The target is an anti-sigma factor antagonist from the Terrabacteria group.

Target sequence: MEVIQSIVQNVNVVRLAGDLDGNTAPGVQAQIMTLTSPNVKMILDMSGVSFMSSAGLRMLLVMYRTIMSQSGKVVLVGLSEDIRDTMLMTGFLDFFTYLETLDDGLKTFSL

Starting antibody Fv, numbered sequentially along each chain: VH: EVQLVESGGGLVQPGRSLKLSCLASGSTSHIYGMKWIRQAPGKGLEWVASISGSGSKTYYADTVKGRFTISRDNARNTLYLQMTSLRSEDTALYYCAAKFHSPNGQNTDFWGPGTVVTVSS VL: EIVLTQSPTTMAASPGEKVTLNCLASSSEFFITWYQQKSGASPKLWIYGTSKRASGVPNRFSGSGSGTSYSLAISSMEAEDVATYYCLHTDFDGKYTFGAGTKLELK

The two are predicted to dock like this:
Amino acid sequence: MEVIQSIVQNVNVVRLAGDLDGNTAPGVQAQIMTLTSPNVKMILDMSGVSFMSSAGLRMLLVMYRTIMSQSGKVVLVGLSEDIRDTMLMTGFLDFFTYLETLDDGLKTFSL
Amino acid sequence: EVQLVESGGGLVQPGRSLKLSCLASGSTSHIYGMKWIRQAPGKGLEWVASISGSGSKTYYADTVKGRFTISRDNARNTLYLQMTSLRSEDTALYYCAAKFHSPNGQNTDFWGPGTVVTVSS
Amino acid sequence: EIVLTQSPTTMAASPGEKVTLNCLASSSEFFITWYQQKSGASPKLWIYGTSKRASGVPNRFSGSGSGTSYSLAISSMEAEDVATYYCLHTDFDGKYTFGAGTKLELK
């Protein structure tokens, strides 16, 4: 599992690559927490994630709560159909602004 | 807009089988997870089973596991509930519900009017 | 298996009164969903993600809570708010649990 950060005009674009499960989620959470700050603008790009467990879902919720508690904004992009189905079924997608592509996500921030 | 219509309910004897259907119409391309929820007369809501948008994942309440099978035919926009080994405690109004999610952020669900299943000797 | 305990079982309120309906979870949870069901009708999604109103839900409705304690509040009761309200939990493995419901009546 890799966490790849880039910045596009003050938007943190964080791409996840690999499986998001009970083994990888703690490390991903730790890295994302170093990138949060008051009023952070973040796009979480899931296009490199082929598998996500319940622990991965839990990690996404913790990240969301942290960003929102600091008046930040997070947009989720690039979910596989299977992961999107799971997030819709469980209600987790309801927390996020979800868009199909990174380009669409950037448009949310007027880029 | 989505409309859901359940069918296949009726009066059956304990131990028998019954298959429920739920036909979805309207903007069906935005329907994802679907589920069966039942309500016994004068009682609250009870979740029965859920199925993912693709149909690849299914989930069941412990009270029906091993007896009921949820399935969907996306080409026909139809959800099914195959019920076997029916018991008197399965007597209820069975609702079909569908999760609707659009890219515009419209987030809601749709429910049918339900179909009555009565399990009685 | 989570248990959701809704209280009170029945509540009556006059027009204009504040109403608070409670949902207590048997374990610490991330979010709760609320449904409204009017007599003779199918349930409607009312509050999702603990605090977000579904489409068409009046601004007088609000949801709140965390951990084990969640609530649905109506800032000013109206006659159209007469219904049974259910809280719902979805676990991370896709299982759903409803509370027993609170019946809200007009006093």
């Amino acid at each position: 599992m890799e966490v790849i950060q880039s910045i596009v005009q003050n938007v943190n674009v964080v791409r996840l690559a690999g499986d998001l499960d009970g083994n990888t989620a703690p490390g991903v959470q730790a890295q994302i927490m170093t990138l949060t700050s008051p009023n952070v603008k973040m796009i979480l790009d899931m296009s490199g994630v082929s598998f996500m467990s319940s622990a991965g879902l839990r990690m996404l919720l913790v990240m969301y709560r942290t960003i929102m508690s600091q008046s930040g904004k997070v947009v989720l992009v690039g979910l596989s159909e299977d992961i999107r189905d799971t997030m819709l079924m469980t209600g987790f997608l309801d927390f996020f602004t979800y868009l199909e592509t990174l380009d669409d996500g950037l448009k949310t921030f007027s880029l | 807009e989505v409309q859901l219509v359940e069918s296949g309910g009726g009066l059956v004897q304990p131990g028998r089988s019954l298959k429920l259907s739920c036909l979805a119409s309207g903007s069906t391309s935005h329907i994802y997870g679907m589920k069966w929820i039942r309500q016994a007369p004068g009682k609250g809501l009870e979740w029965v089973a859920s199925i993912s948008g693709s149909g690849s994942k299914t989930y069941y309440a412990d009270t029906v596991k091993g007896r009921f099978t949820i399935s969907r035919d996306n080409a026909r926009n139809t959800l099914y509930l195959q019920m076997t080994s029916l018991r008197s405690e399965d007597t209820a109004l069975y609702y079909c519900a569908a999760k609707f999610h659009s890219p515009n952020g419209q987030n809601t669900d749709f429910w049918g009017p339900g179909t009555v299943v009565t399990v009685s000797s | 298996e989570i248990v959701l305990t809704q209280s009170p079982t029945t509540m009556a309120a006059s027009p204009g009164e504040k109403v608070t309906l409670n949902c207590l979870a048997s374990s610490s949870e991330f979010f709760i969903t609320w449904y409204q069901q009017k007599s003779g009708a199918s349930p409607k999604l009312w509050i999702y993600g603990t605090s977000k109103r579904a489409s068409g839900v009046p601004n007088r409705f609000s949801g709140s809570g965390s951990g084990t304690s969640y609530s649905l509040a109506i800032s000013s009761m109206e006659a159209e708010d007469v219904a049974t309200y259910y809280c719902l939990h979805t676990d991370f493995d896709g299982k759903y649990t409803f509370g027993a419901g609170t019946k809200l009546e007009l006093k």

All structures and effects on binding described here come from computer models, and none has been tested by experiment.

## Mutant 1

Heavy Y32D + heavy S54Y + light F30Y ranks lower than the starting design, which remains the reference. In CDR-H1, heavy Y32 lies against target R84 and L88. Aspartate forms a salt bridge with R84 but also sits near target D85, where repulsion may offset the gain. Heavy Y54 trades a backbone hydrogen bond with D85 for a hydrogen bond to target E81. Light Y30 still touches target L61 and R65 but loses the backbone hydrogen bond to R65, and CDR-L3 loses two bonds to target S54. No one change can be singled out as the cause.

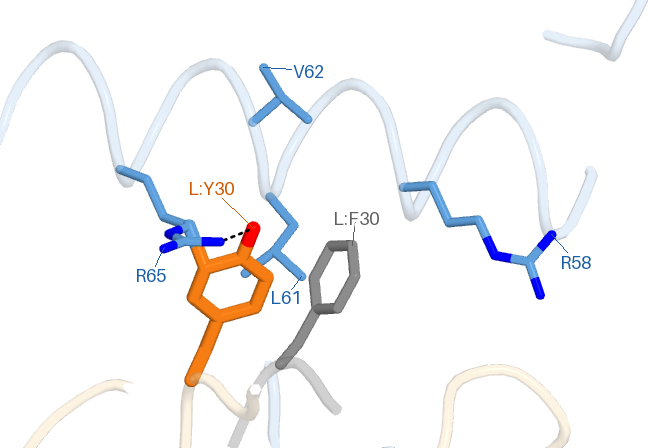
Light F30Y near target R58, L61, V62 and R65, with the old side chain gray, the new one orange and target residues blue. Only one of the repeated predictions is pictured each time, with dashes for its possible hydrogen bonds; the text counts only contacts that most of the models share.

## Mutant 2

Heavy K57L + heavy K99R + heavy N107I + light K52N is predicted to be damaging. Heavy R99 preserves the salt bridge to target D94, but the other changes remove hydrogen bonds: from heavy K57 to target T86, from heavy N107 to D94, and from light K52 to the backbone of target D94 and F95. Leucine and isoleucine side chains cannot donate such bonds, and asparagine has less reach than lysine. The weakened polar network around D94 is a plausible cause.

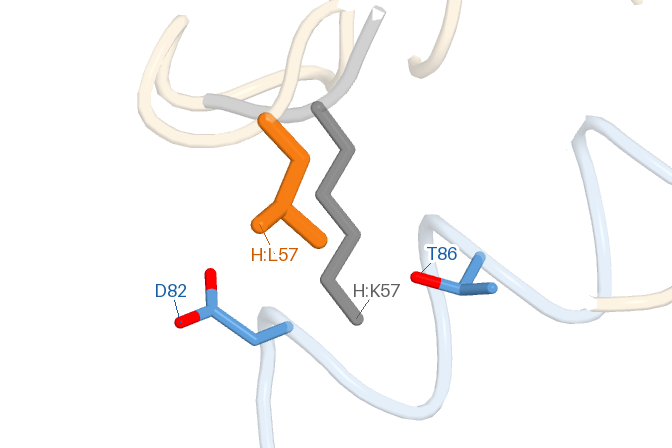
Heavy K57L with target D82 and T86.

## Mutant 3

Heavy G33V + heavy H101Y + light G94A ranks higher and becomes the reference. Heavy V33 puts a small hydrophobic side chain against target L88 and M89, where glycine made no lasting contact, and light A94 also meets M89. In CDR-H3, heavy H101 rested only on L88. Tyrosine extends to target L93 and Y98 and hydrogen bonds to the backbone of target F96 and Y98. Together, the changes cover more hydrophobic surface, which probably outweighs the three hydrogen bonds lost at target D85 and S54.

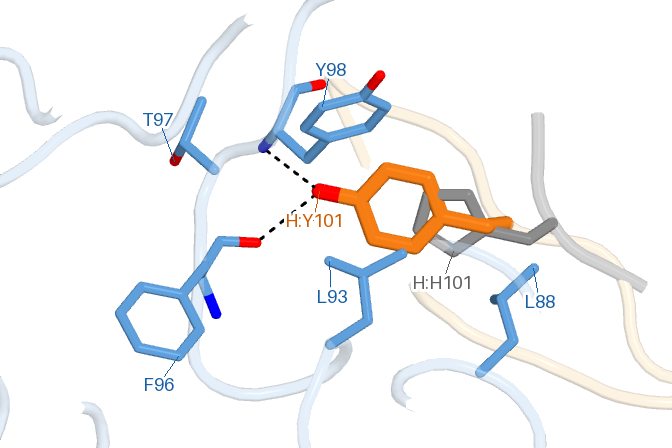
Heavy H101Y with target L88, L93, F96, T97 and Y98.

## Mutant 4

Heavy V33G + heavy Y101H + heavy N107P ranks lower. The two reversions give up most of the valine's packing and the tyrosine's added contacts. Proline still touches target D94 but has no donor to replace the hydrogen bond from heavy N107. The result is consistent with useful roles for heavy V33 and Y101, although the proline could account for some or all of the decline.

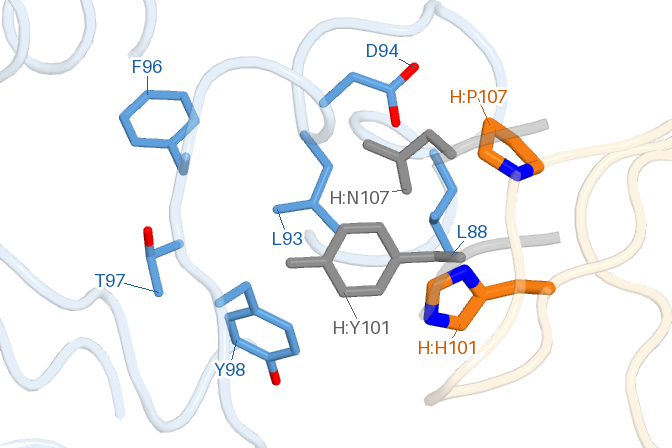
Heavy Y101H and N107P with target L88, L93, D94, F96, T97 and Y98.

## Mutant 5

Heavy S50T is predicted to be tolerated. Serine at this CDR-H2 position only grazes target M89, and threonine's extra methyl group makes firmer contact. That addition appears too small to matter, so the reference keeps serine.

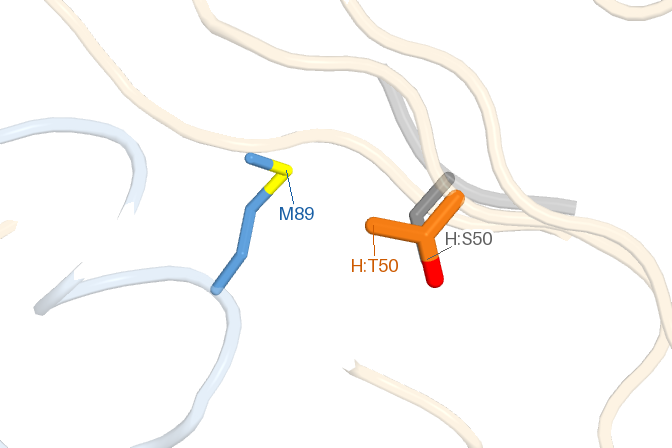
Heavy S50T beside target M89.

## Mutant 6

Light D91N leaves the ranking essentially unchanged and is not adopted. Both side chains have only marginal contact with target T90, so removing this CDR-L3 charge neither makes nor breaks a meaningful interaction.

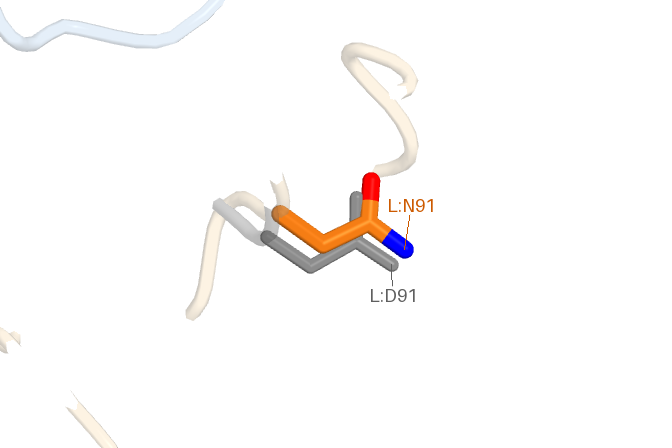
Light D91N, with no target residue near enough to show.

## Mutant 7

The combination heavy G53N + heavy N107R + light G49W + light A94Y is predicted to be damaging. Heavy N53 makes only glancing contacts, while heavy R107 gains a salt bridge with target D94 and a hydrogen bond to its backbone. Light W49 lies against target D94 and F95, and light Y94 contacts target T86 and T90 in place of M89. Meanwhile, light F31 loses contact with target G91, and light Y48 with D94. Four larger side chains may displace established contacts, even as they make attractive ones of their own.

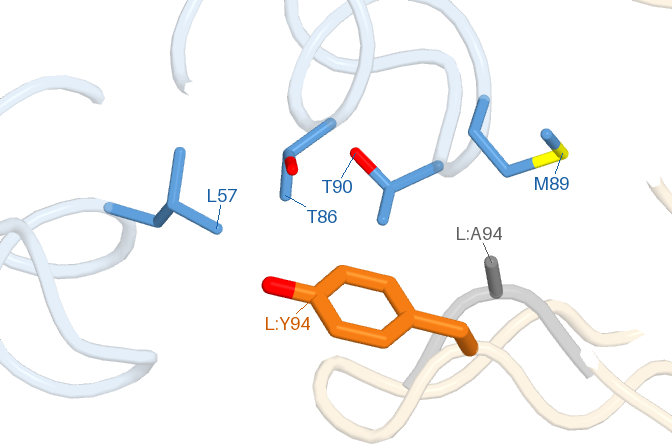
Light A94Y with target L57, T86, M89 and T90.

## Mutant 8

Heavy I31R is predicted to be advantageous and is carried into the reference. Isoleucine at this CDR-H1 position has no persistent partner, whereas the long, positive arginine reaches target E81 and forms a salt bridge. Nearby, heavy V33 gains contact with target D85, the heavy G53 backbone hydrogen bonds to D85, and heavy S56 bonds to target D82. Light A94 loses its contact with target M89. The benefit likely comes from closer engagement of this acidic stretch as a whole.

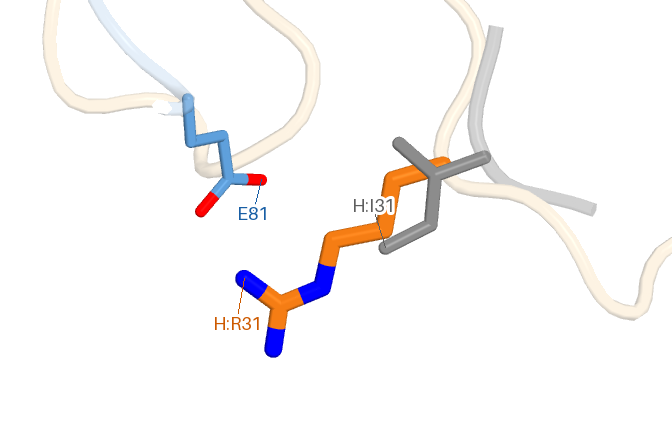
Heavy I31R with target E81.

## Mutant 9

Heavy G53Q + heavy S54R + light F30D + light F92E ranks level with the reference and is set aside. Heavy Q53 adds a hydrogen bond to target R84, and heavy R54 forms salt bridges with target E81 and D82. However, heavy R31 loses E81 and heavy S56 loses D82, so the new arginine may simply take over existing partners. Light D30 and E92 both pair with target R58, at the cost of aromatic packing on target R65 and R58. Gains and losses appear to balance.

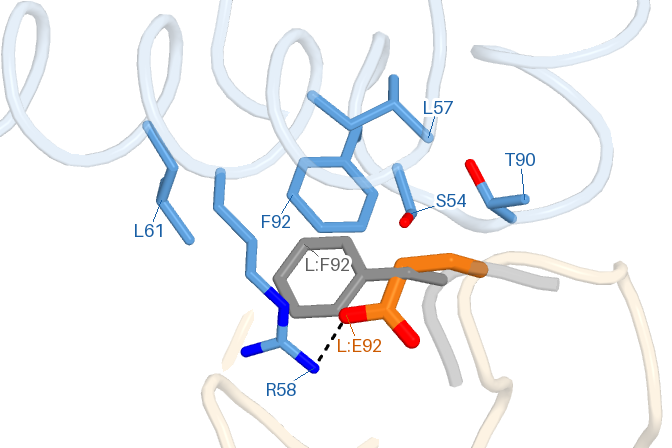
Light F92E with target S54, L57, R58, L61, T90 and F92.

## Mutant 10

Heavy N107L + light T90A + light F92S ranks lower. Leucine gives up the hydrogen bond to target D94, while light A90 retains contact with target T90. Light F92 had covered target S54, L57, R58 and F92, and the short serine reaches none of them. Either the missing bond or the uncovered patch could explain the result.

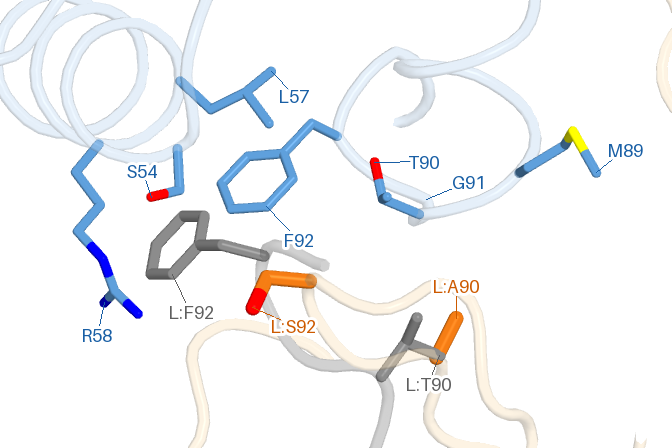
Light F92S and T90A with target S54, L57, R58, M89, T90, G91 and F92.

## Mutant 11

Light D91S is predicted to be tolerated, and the reference stays as it is. Like aspartate and asparagine, serine scarcely reaches target T90. This position seems indifferent among small polar residues.

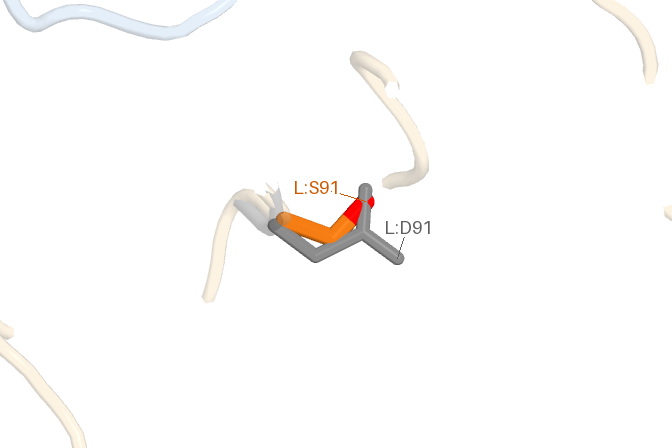
Light D91S, with no target residue in drawing range.

## Mutant 12

On its own, heavy N107L is predicted to be damaging. Asparagine both rests against target D94 and hydrogen bonds to it. Leucine is similar in size but offers a carboxylate no polar partner, and it only brushes D94 and target L88. Small gains at heavy K99 and light A94 do not compensate. This isolates a preference for asparagine, and it means that the decline in mutant 10 need not come from the light chain.

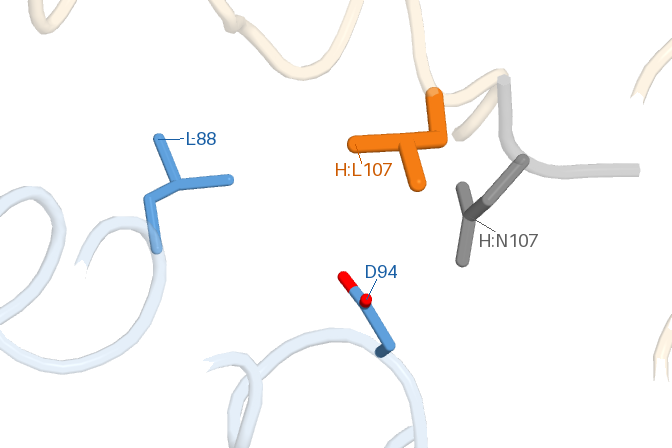
Heavy N107L with target L88 and D94.

## Mutant 13

Light T90S ranks about the same as the reference and is not kept. Serine maintains contact with target T90 and adds a hydrogen bond to its backbone, while light Y96 gains packing on target M89. These extra contacts bring no clear predicted benefit, and they do not reveal why.

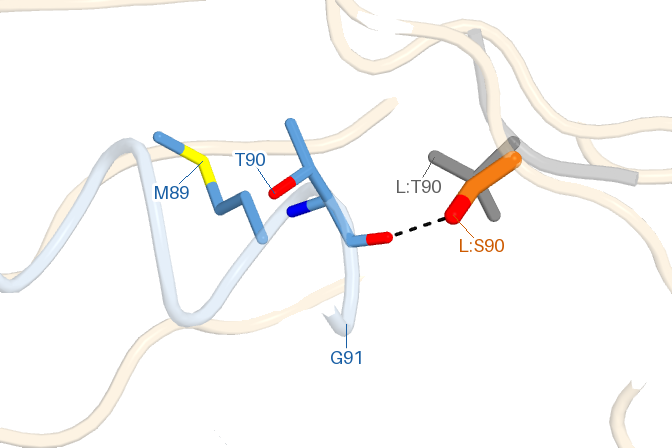
Light T90S with target M89, T90 and G91.

## Mutant 14

Heavy V33W ranks far lower. Tryptophan still touches target L88 and M89 but loses the valine's contact with target D85. The hydrogen bonds from heavy G53 to D85 and from heavy S56 to target D82 disappear, and heavy R31 comes close to the like-charged target R84. The large indole ring probably pushes the neighboring loops out of register at a site that accommodates valine.

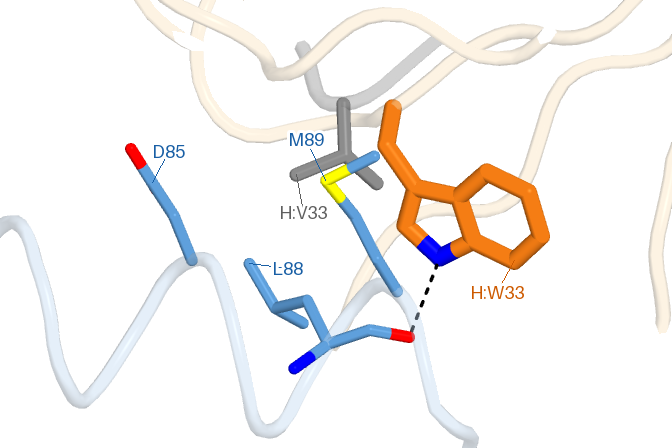
Heavy V33W with target D85, L88 and M89.

## Mutant 15

Light F92E alone is predicted to be tolerated, leaving the reference unchanged. Glutamate keeps contact with target S54, R58 and F92 and adds a salt bridge to R58. It loses target L57, and light F30 slips away from target R65. Charge pairing seems to repay the lost packing, showing that this position need not be aromatic.

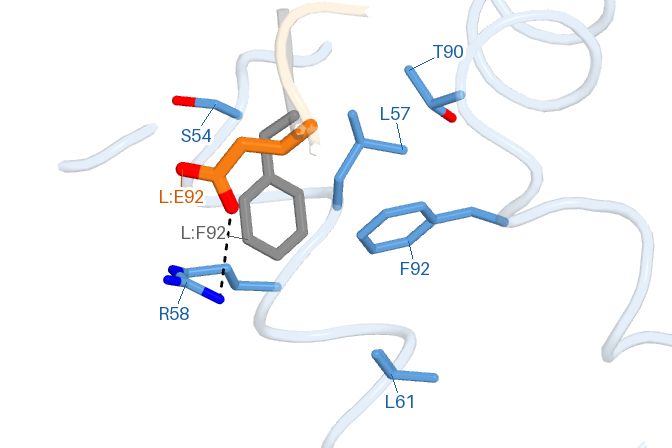
Light F92E with target S54, L57, R58, L61, T90 and F92.

## Mutant 16

Heavy S29F + heavy K57M + light F30E + light F92E ranks higher and becomes the reference. Light E30 keeps its contact with target L61 and its backbone hydrogen bond to target R65, and adds a salt bridge to R65. Light E92 pairs with target R58 while touching all four residues that phenylalanine covered. Heavy M57 still rests on target D82 but loses the hydrogen bond to target T86, and heavy R31 leaves target E81. Heavy position 29 has no stable contact before or after.

Giving each of the two target arginines its own acidic partner is a plausible source of the gain. Since light F92E alone is neutral, at least one other change contributes, but which one is unresolved.

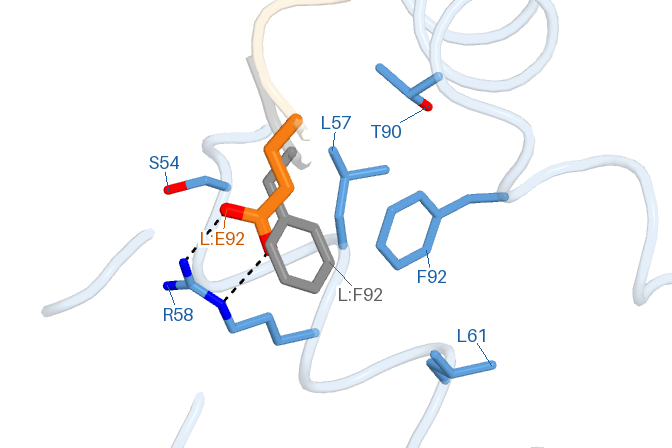
Light F92E with target S54, L57, R58, L61, T90 and F92.

## Mutant 17

Light E30D is predicted to be tolerated and does not replace the reference. Although one methylene shorter, aspartate preserves the contact with target L61 and both the backbone hydrogen bond and the salt bridge to target R65. Either acid appears to serve.

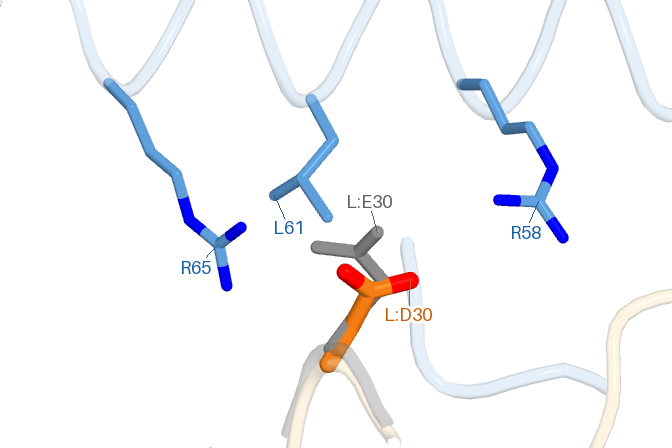
Light E30D with target R58, L61 and R65.

## The resulting design

Mutant 16 is the best design overall, ranking far higher than the start with a confidently predicted interface. It carries heavy S29F + I31R + G33V + K57M + H101Y and light F30E + F92E + G94A.

Final sequence: VH: EVQLVESGGGLVQPGRSLKLSCLASGSTFHRYVMKWIRQAPGKGLEWVASISGSGSMTYYADTVKGRFTISRDNARNTLYLQMTSLRSEDTALYYCAAKFYSPNGQNTDFWGPGTVVTVSS VL: EIVLTQSPTTMAASPGEKVTLNCLASSSEEFITWYQQKSGASPKLWIYGTSKRASGVPNRFSGSGSGTSYSLAISSMEAEDVATYYCLHTDEDAKYTFGAGTKLELK

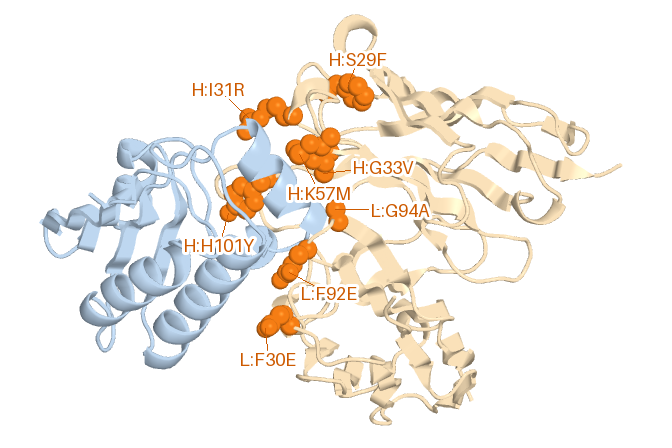
The final complex, with the target pale blue, the binder pale orange and side chains that differ from the start as orange spheres.

## What the target favors

The predictions favor compact hydrophobic packing around target L88 and M89, supplied by heavy V33, heavy Y59 and light A94. Beside this center, heavy Y101 suits target L93 and the backbone of target F96 and Y98, while light F31 covers target G91, F92 and F95. Target D94 is best served by polar partners, with a salt bridge from heavy K99 and a hydrogen bond from heavy N107.

Around these contacts, the models favor complementary charge. Acids at light 30 and 92 face target R65 and R58, although their advantage appears only in combination with other changes. Arginine is preferred to isoleucine at heavy 31, even though its partner shifts from target E81 to E100 in the final model and it lies near target R84.

The predictions argue most strongly against a bulky residue such as tryptophan at heavy 33, and also against a nonpolar replacement for heavy N107. Enlarging several interface residues at once offers no predicted advantage here, and conservative changes at heavy 50, light 90 and light 91 make little difference.